Q: How does a nanobody grip a surface that mixes strand backbone, greasy side chains and charges of both signs, when every polar group it buries has to give up water? The target is a bacterial type II toxin-antitoxin protein with a ParE-like toxin domain.

Target sequence: MYEIFLTNTANKSQKKLDKPLRLKIKDSLTQIANDPEGLGEKLTSPLTNIYSHHIKYTGKEFRIAYSIDTDNLIVIVHLIAAHENFYKKLKLLIDR

Starting nanobody: EVQLVESGGGVVQPGRSLRLSCAASGFTISSYAMHWVRQAPGKGLEWIGNIFRRGNTFYNPSLKSLVTISRDDSTNTLYLQMNSLRAEDTAIYYCARPKFPNIYSGDPDPEDYYWGKGTLVTVSS

Modelled complex:
């Protein structure tokens, strides 16, 4: 079972969401911890080694972007956001 | 009842070392990632680092060379070793346990953690 570490950006973005959605996100993060490679879609270039997992909530789609440190059994969550502009935001974070 | 009690704070001269303790009760310390966080006067919370359930550690990059986190499972106690202390290390130091055992961040949201009362460290010449 993996440990889940949210970056400051990912944590701040999820704190803005209503409580029922934040609980759903934490449940999804627990599922990711059990099978991070199986649950997420691996993204293609230029976002290599990044996985995306989607959540539907009240007819809207939210996405969790993460990377996997298999040596330390850690999942690093880079972004949690609504699907609009998700890849643009993610690219800016990863290029930094 | 989950309880965290920090100790070992006090006044210490710059350049010296100090070890803080956090006695945990109401849970097994190795079943959760355990964290150290500090708050300097007039500042927000600053995450120091954590020890994962498997025993490996992760640190705030700005503090990595100055601190070591460990735990003693037989006494259910978390430790923070601080070296080469500076005036800017003056703060209240807290240990924290996440409410969700596998999920945490380097920017702690206070509502997601159980907190100790803190122990004051004053670095003064």

A: It has to replace that water with suitable partners while matching the shape of the surface. In the starting design, CDR3 pairs with the backbone of target I4 and L6 and reaches the neighboring helices, while CDR2 lies against target E3, F5, L73 and I74. Numbering is sequential along each chain and follows no antibody scheme. All the structures and outcomes here come from computational predictions of the interface, not from measurements.

Q: What does S105M do in the binder's CDR3?

A: Predicted binding stays about the same, so serine remains. Methionine gives up serine's hydrogen bond to target N11, still rests against that residue, and reaches target K26. The added packing may roughly offset the lost polar contact.

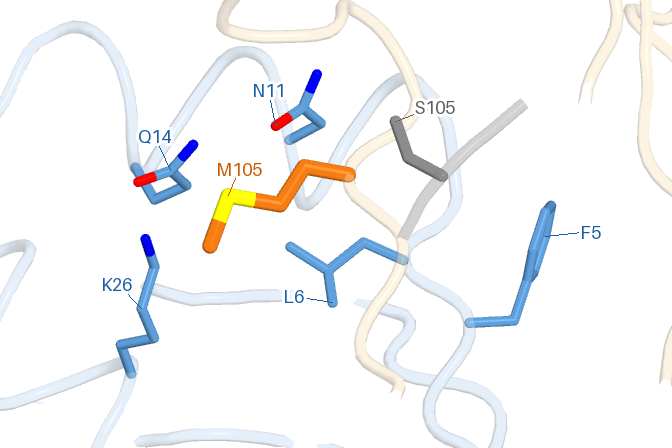
S105M near target N11 and K26, with the old side chain gray, the new one orange and target residues blue. Here and below, any dashes link polar atoms that lie close in one sampled model; the text follows the consensus of the predictions, so the two can differ.

Q: And F52S, in CDR2?

A: It makes no clear difference to predicted binding and is not kept. Phenylalanine lies against target E3 and I74, whereas serine touches only E3. Binder F58 shifts from target F5 to I74, which may help cover for the missing ring.

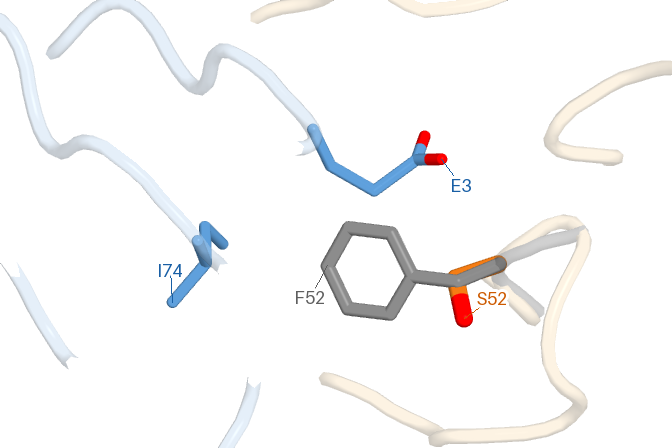
F52S beside target E3 and I74.

Q: What about R54F in the same loop?

A: This mutation is predicted to weaken binding. Arginine rests against target L73, which might seem a natural partner for phenylalanine. The variant cannot be placed reliably on the target, however, so no contacts are available to explain the loss.

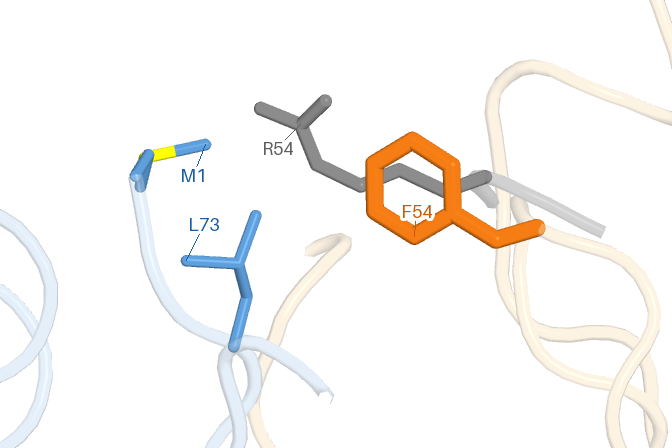
R54F with target M1 and L73.

Q: How does E111Y fare in CDR3?

A: Binding is predicted to be essentially unchanged, and glutamate stays. It only grazes target R22, and tyrosine finds no consistent partner, so the ring appears to add nothing.

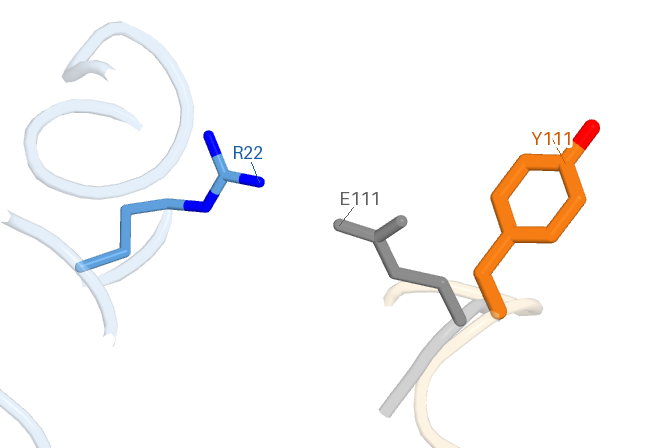
E111Y near target R22.

Q: What happens with G106S, also in CDR3?

A: It is predicted to strengthen binding, and this variant becomes the best design so far. Glycine only brushes target F5, L6 and N8. Serine sits against F5, forms a backbone-to-backbone hydrogen bond with L6, and hydrogen-bonds to the backbone of N8. Its neighbor, binder S105, switches its hydrogen bond from target N11 to the L6 backbone. A small polar residue, less flexible than glycine, plausibly extends the pairing along the target strand.

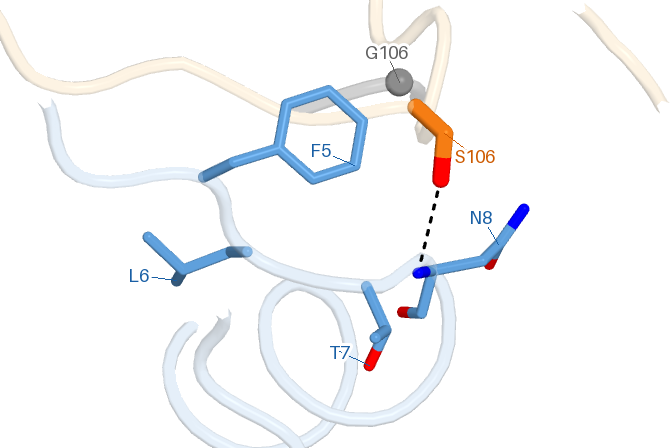
G106S alongside target F5, L6, T7 and N8.

Q: With S106 in place, what does nearby Y104W do?

A: Tryptophan is predicted to weaken binding. It preserves the backbone hydrogen bonds to target I4 and L6, but trades tyrosine's hydrogen bond and packing with target E3 for contact with F5. Binder W47 and F52 also come off F5. The larger ring may disturb its neighbors while failing to replace the hydroxyl.

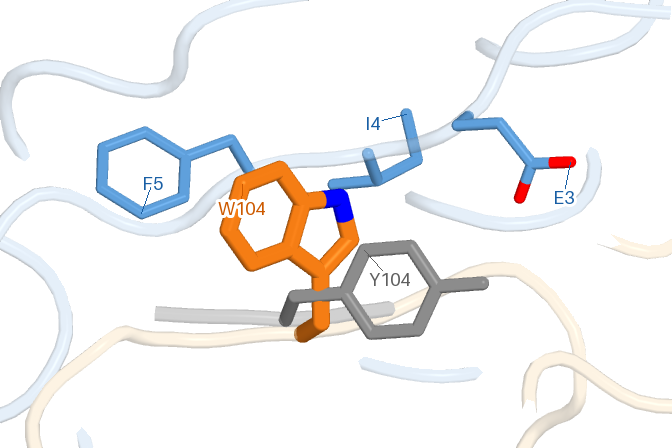
Y104W with target E3, I4 and F5.

Q: Back in CDR2, what about N56R?

A: The prediction hardly moves, so asparagine is retained. Arginine keeps the contact with target N72, reaches I74 and forms a salt bridge with D69. Binder F58 loses its own contact with I74, though, and the cost of desolvating and ordering a long charged side chain may cancel the remaining gain.

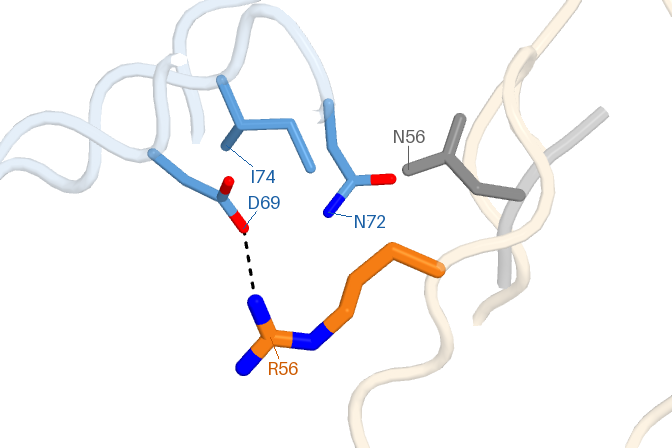
N56R among target D69, N72 and I74.

Q: What is the effect of D112H, late in CDR3?

A: It is predicted to weaken binding sharply. In the best design so far, aspartate hydrogen-bonds to target N11 and forms a salt bridge with K15. The histidine variant has no trustworthy bound arrangement, so blaming the loss of those helix contacts is an inference.

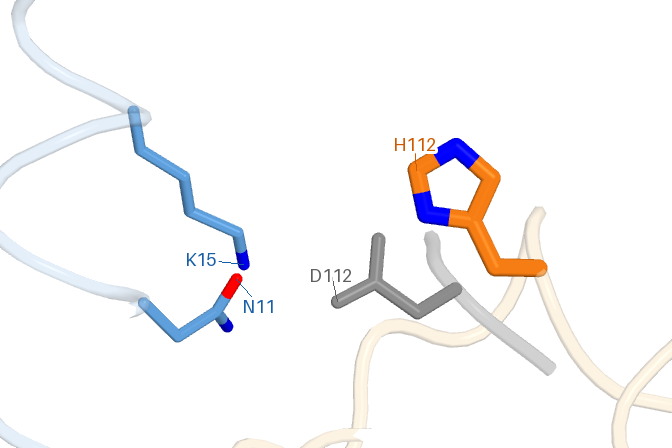
D112H near target N11 and K15.

Q: And Y104L, an aliphatic residue in place of the CDR3 ring?

A: Leucine is expected to weaken binding. The backbone bonds to target I4 and L6 survive, but the contacts with E3 disappear, and binder S106 loses its hold on target F5 and L6. Both leucine and tryptophan forfeit the E3 hydrogen bond, which suggests that tyrosine's hydroxyl matters.

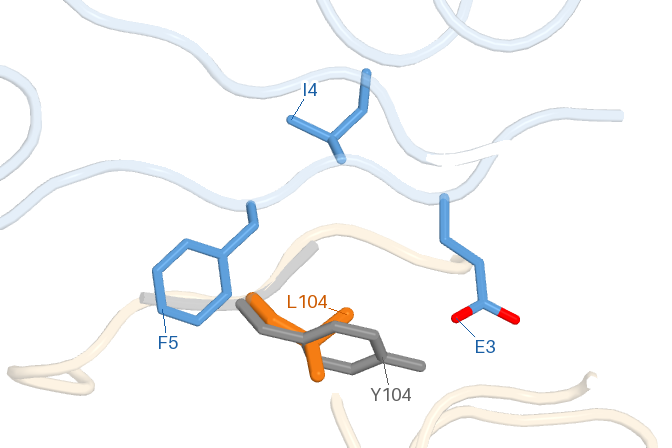
Y104L beside target E3, I4 and F5.

Q: How about D112Q?

A: This is predicted to weaken binding greatly. Glutamine can form hydrogen bonds but cannot reproduce aspartate's salt bridge to target K15, and its modelled placement is too uncertain to interpret. Together with histidine, it points to a need for negative charge, a short side chain, or both.

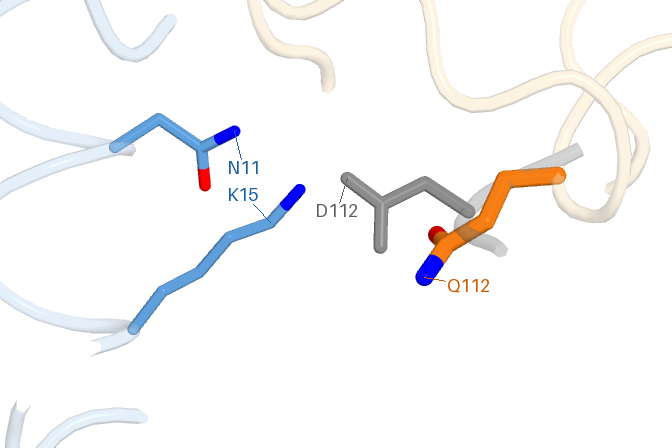
D112Q with target N11 and K15.

Q: What does N102Y do, earlier in CDR3?

A: Predicted binding holds level, and the mutation is set aside. Either residue pairs with target I4 through the backbone. Tyrosine adds contact with target M1 and T30 without evident benefit, so the main chain may be what counts here.

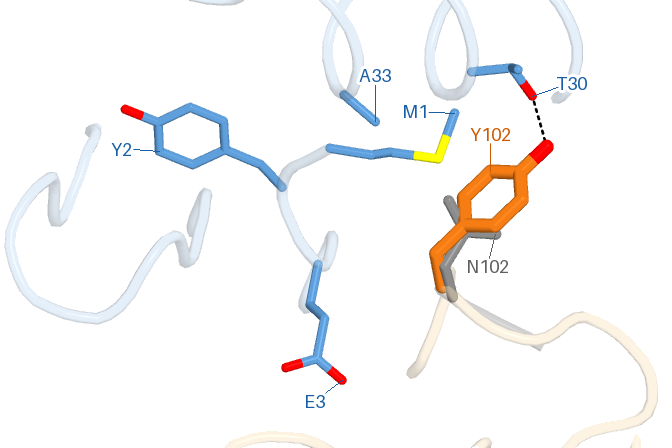
N102Y near target M1, Y2, E3 and T30.

Q: What about F52A in CDR2?

A: Alanine is predicted to strengthen binding, and it joins S106 in the best design so far. Phenylalanine at this stage touches target E3, F5 and I74. Alanine scarcely reaches E3 and I74, but binder Y104 now settles against F5, so removing bulk may give that tyrosine room. Small size alone is an incomplete explanation, since serine makes no difference. Serine is more polar, however, and that variant lacks S106.

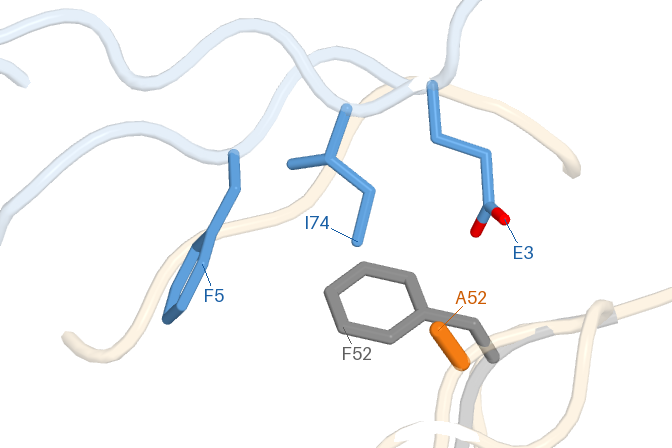
F52A with target E3, F5 and I74.

Q: On that background, how does F100D fare in CDR3?

A: It is predicted to strengthen binding and is carried forward with A52 and S106. Phenylalanine simply leans on K26 in a target helix, whereas aspartate forms a salt bridge with it. Matching the lysine's charge seems to be worth more than covering it, even though binder S105 and D112 lose hydrogen bonds to target L6 and N11, respectively.

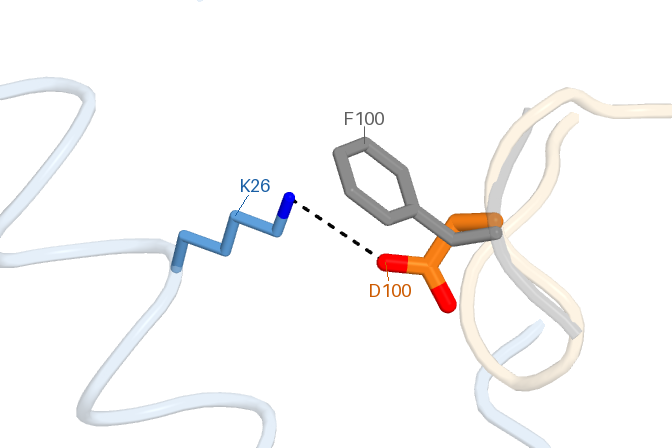
F100D beside target K26.

Q: And R54N in CDR2?

A: The change is predicted to weaken binding. Arginine's packing against target L73 gives way to glancing contact with E3, N72 and L73. Asparagine is probably too short to take its place, and it also removes a positive charge near the acidic E3.

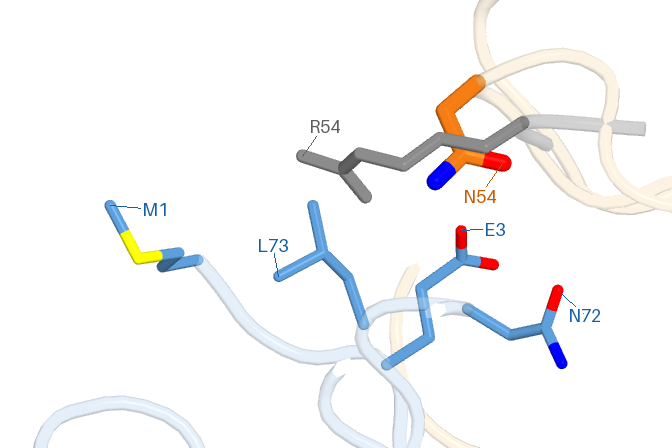
R54N near target E3, N72 and L73.

Q: What comes of N56Y in that loop?

A: There is no appreciable change in predicted binding, so asparagine stays. Both residues lie against target N72 and I74, and the larger ring finds no new partner.

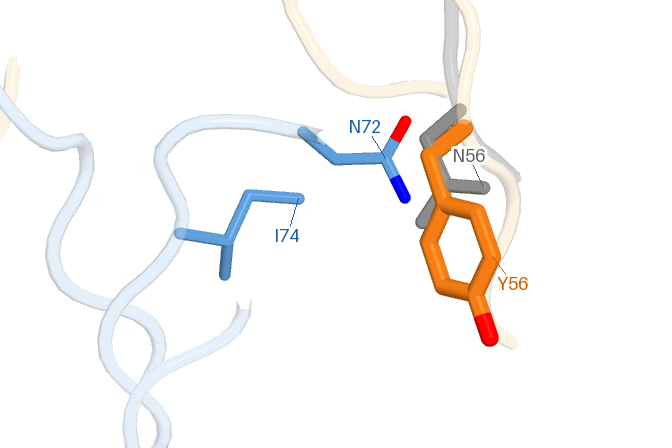
N56Y with target N72 and I74.

Q: What about D109V in CDR3?

A: Modelled binding is much the same, and aspartate is kept. Valine gives up the packing and salt bridge with target K15, only skimming it and N11, and binder E111 loses its bridge to K15 too. These bridges may be dispensable because binder D112 also pairs with that lysine.

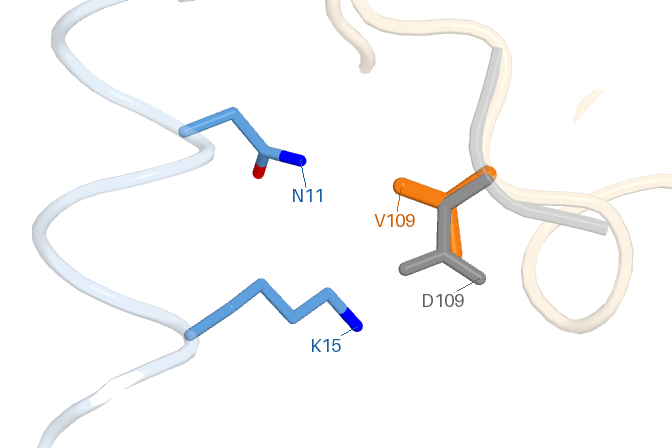
D109V near target N11 and K15.

Q: How does S106W compare with the best design so far?

A: It is predicted to weaken binding by a wide margin. Tryptophan keeps the backbone bond to target L6 and rests on N8, but loses serine's contact with F5 and its hydrogen bond to the N8 backbone. Despite some new contacts elsewhere, binder R53 loses its salt bridge to target E3, and binder D107 its hydrogen bond to target N11. The position seems to have room for serine but not for a bulky ring.

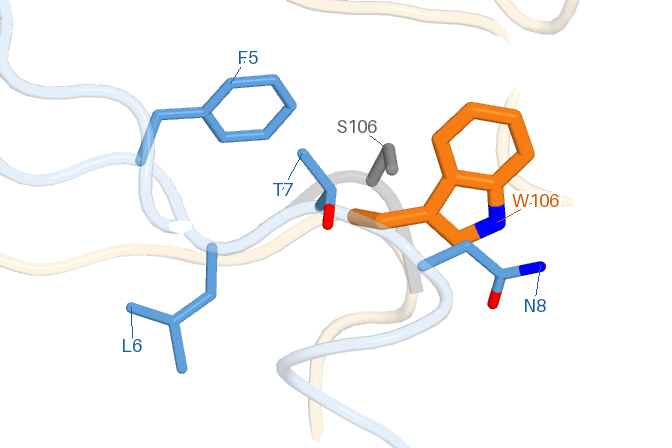
S106W alongside target F5, L6, T7 and N8.

Q: What does the CDR2 charge reversal R54D do?

A: Aspartate is predicted to weaken binding severely. Contact with target L73 vanishes, leaving only a faint touch on N72. Repulsion from target E3 could explain why it fares worse than the similarly sized asparagine. Since phenylalanine also falls short, arginine's combination of reach and positive charge appears to suit this position.

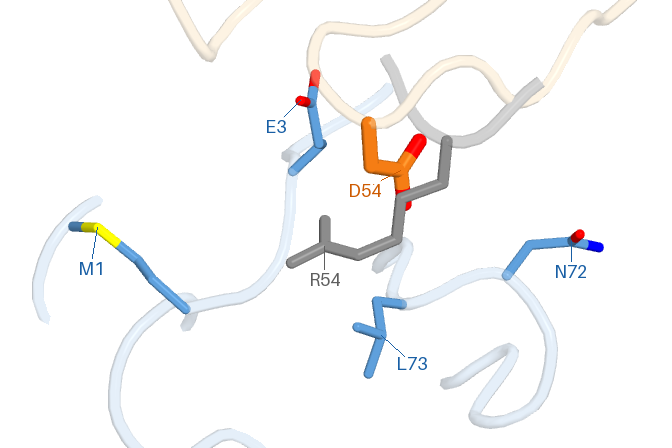
R54D with target E3, N72 and L73.

Q: And S105N in CDR3?

A: The prediction is that it weakens binding. Asparagine touches target L6 and N11 just as serine does, so its own contacts do not explain the result. Elsewhere, binder D100 loses its salt bridge to target K26, and binder D107 loses its contact with target N8 and its hydrogen bond to N11. Because the larger methionine is tolerated in the starting design, the amide's shape or polarity may be what unsettles the loop.

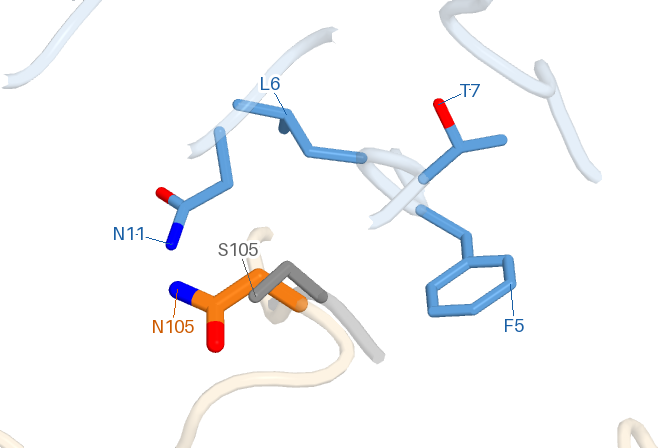
S105N near target L6 and N11.

Q: Which design is best overall?

A: The one combining F52A, F100D and G106S, which is predicted to bind far more strongly than the start and has a confidently modelled interface.

Its sequence: EVQLVESGGGVVQPGRSLRLSCAASGFTISSYAMHWVRQAPGKGLEWIGNIARRGNTFYNPSLKSLVTISRDDSTNTLYLQMNSLRAEDTAIYYCARPKDPNIYSSDPDPEDYYWGKGTLVTVSS

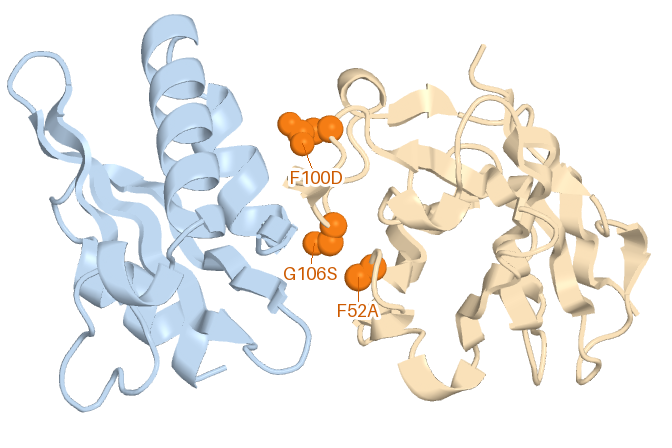
The whole complex, with the target pale blue, the binder pale orange and the side chains changed by F52A, F100D and G106S as orange spheres.

Q: What does this target want from a binder?

A: The predictions favor a CDR3 that pairs with the target strand at I4 and L6, using the backbones of binder N102, Y104 and S106. Position 104 does best as tyrosine, which reaches target E3 and F5, and position 106 as a small, hydrogen-bonding serine. Around that pairing, binder I103 covers target I4 and L29, binder W47 and F58 meet target F5, and alanine at binder position 52 appears to leave useful room.

They also favor acidic side chains facing the target's helical lysines: binder D100 at K26, D107 at K12 and D112 at K15, with D109 and E111 more readily replaced. In CDR2, R53 forms a salt bridge with target E3, and a long, positive R54 is preferred beside target L73.

They disfavor a bulky ring at binder position 106, asparagine at 105, the loss of Y104 or D112, and replacing R54, especially with an acid. Larger side chains at 56 and 102 bring no predicted gain, even when they touch more of the target.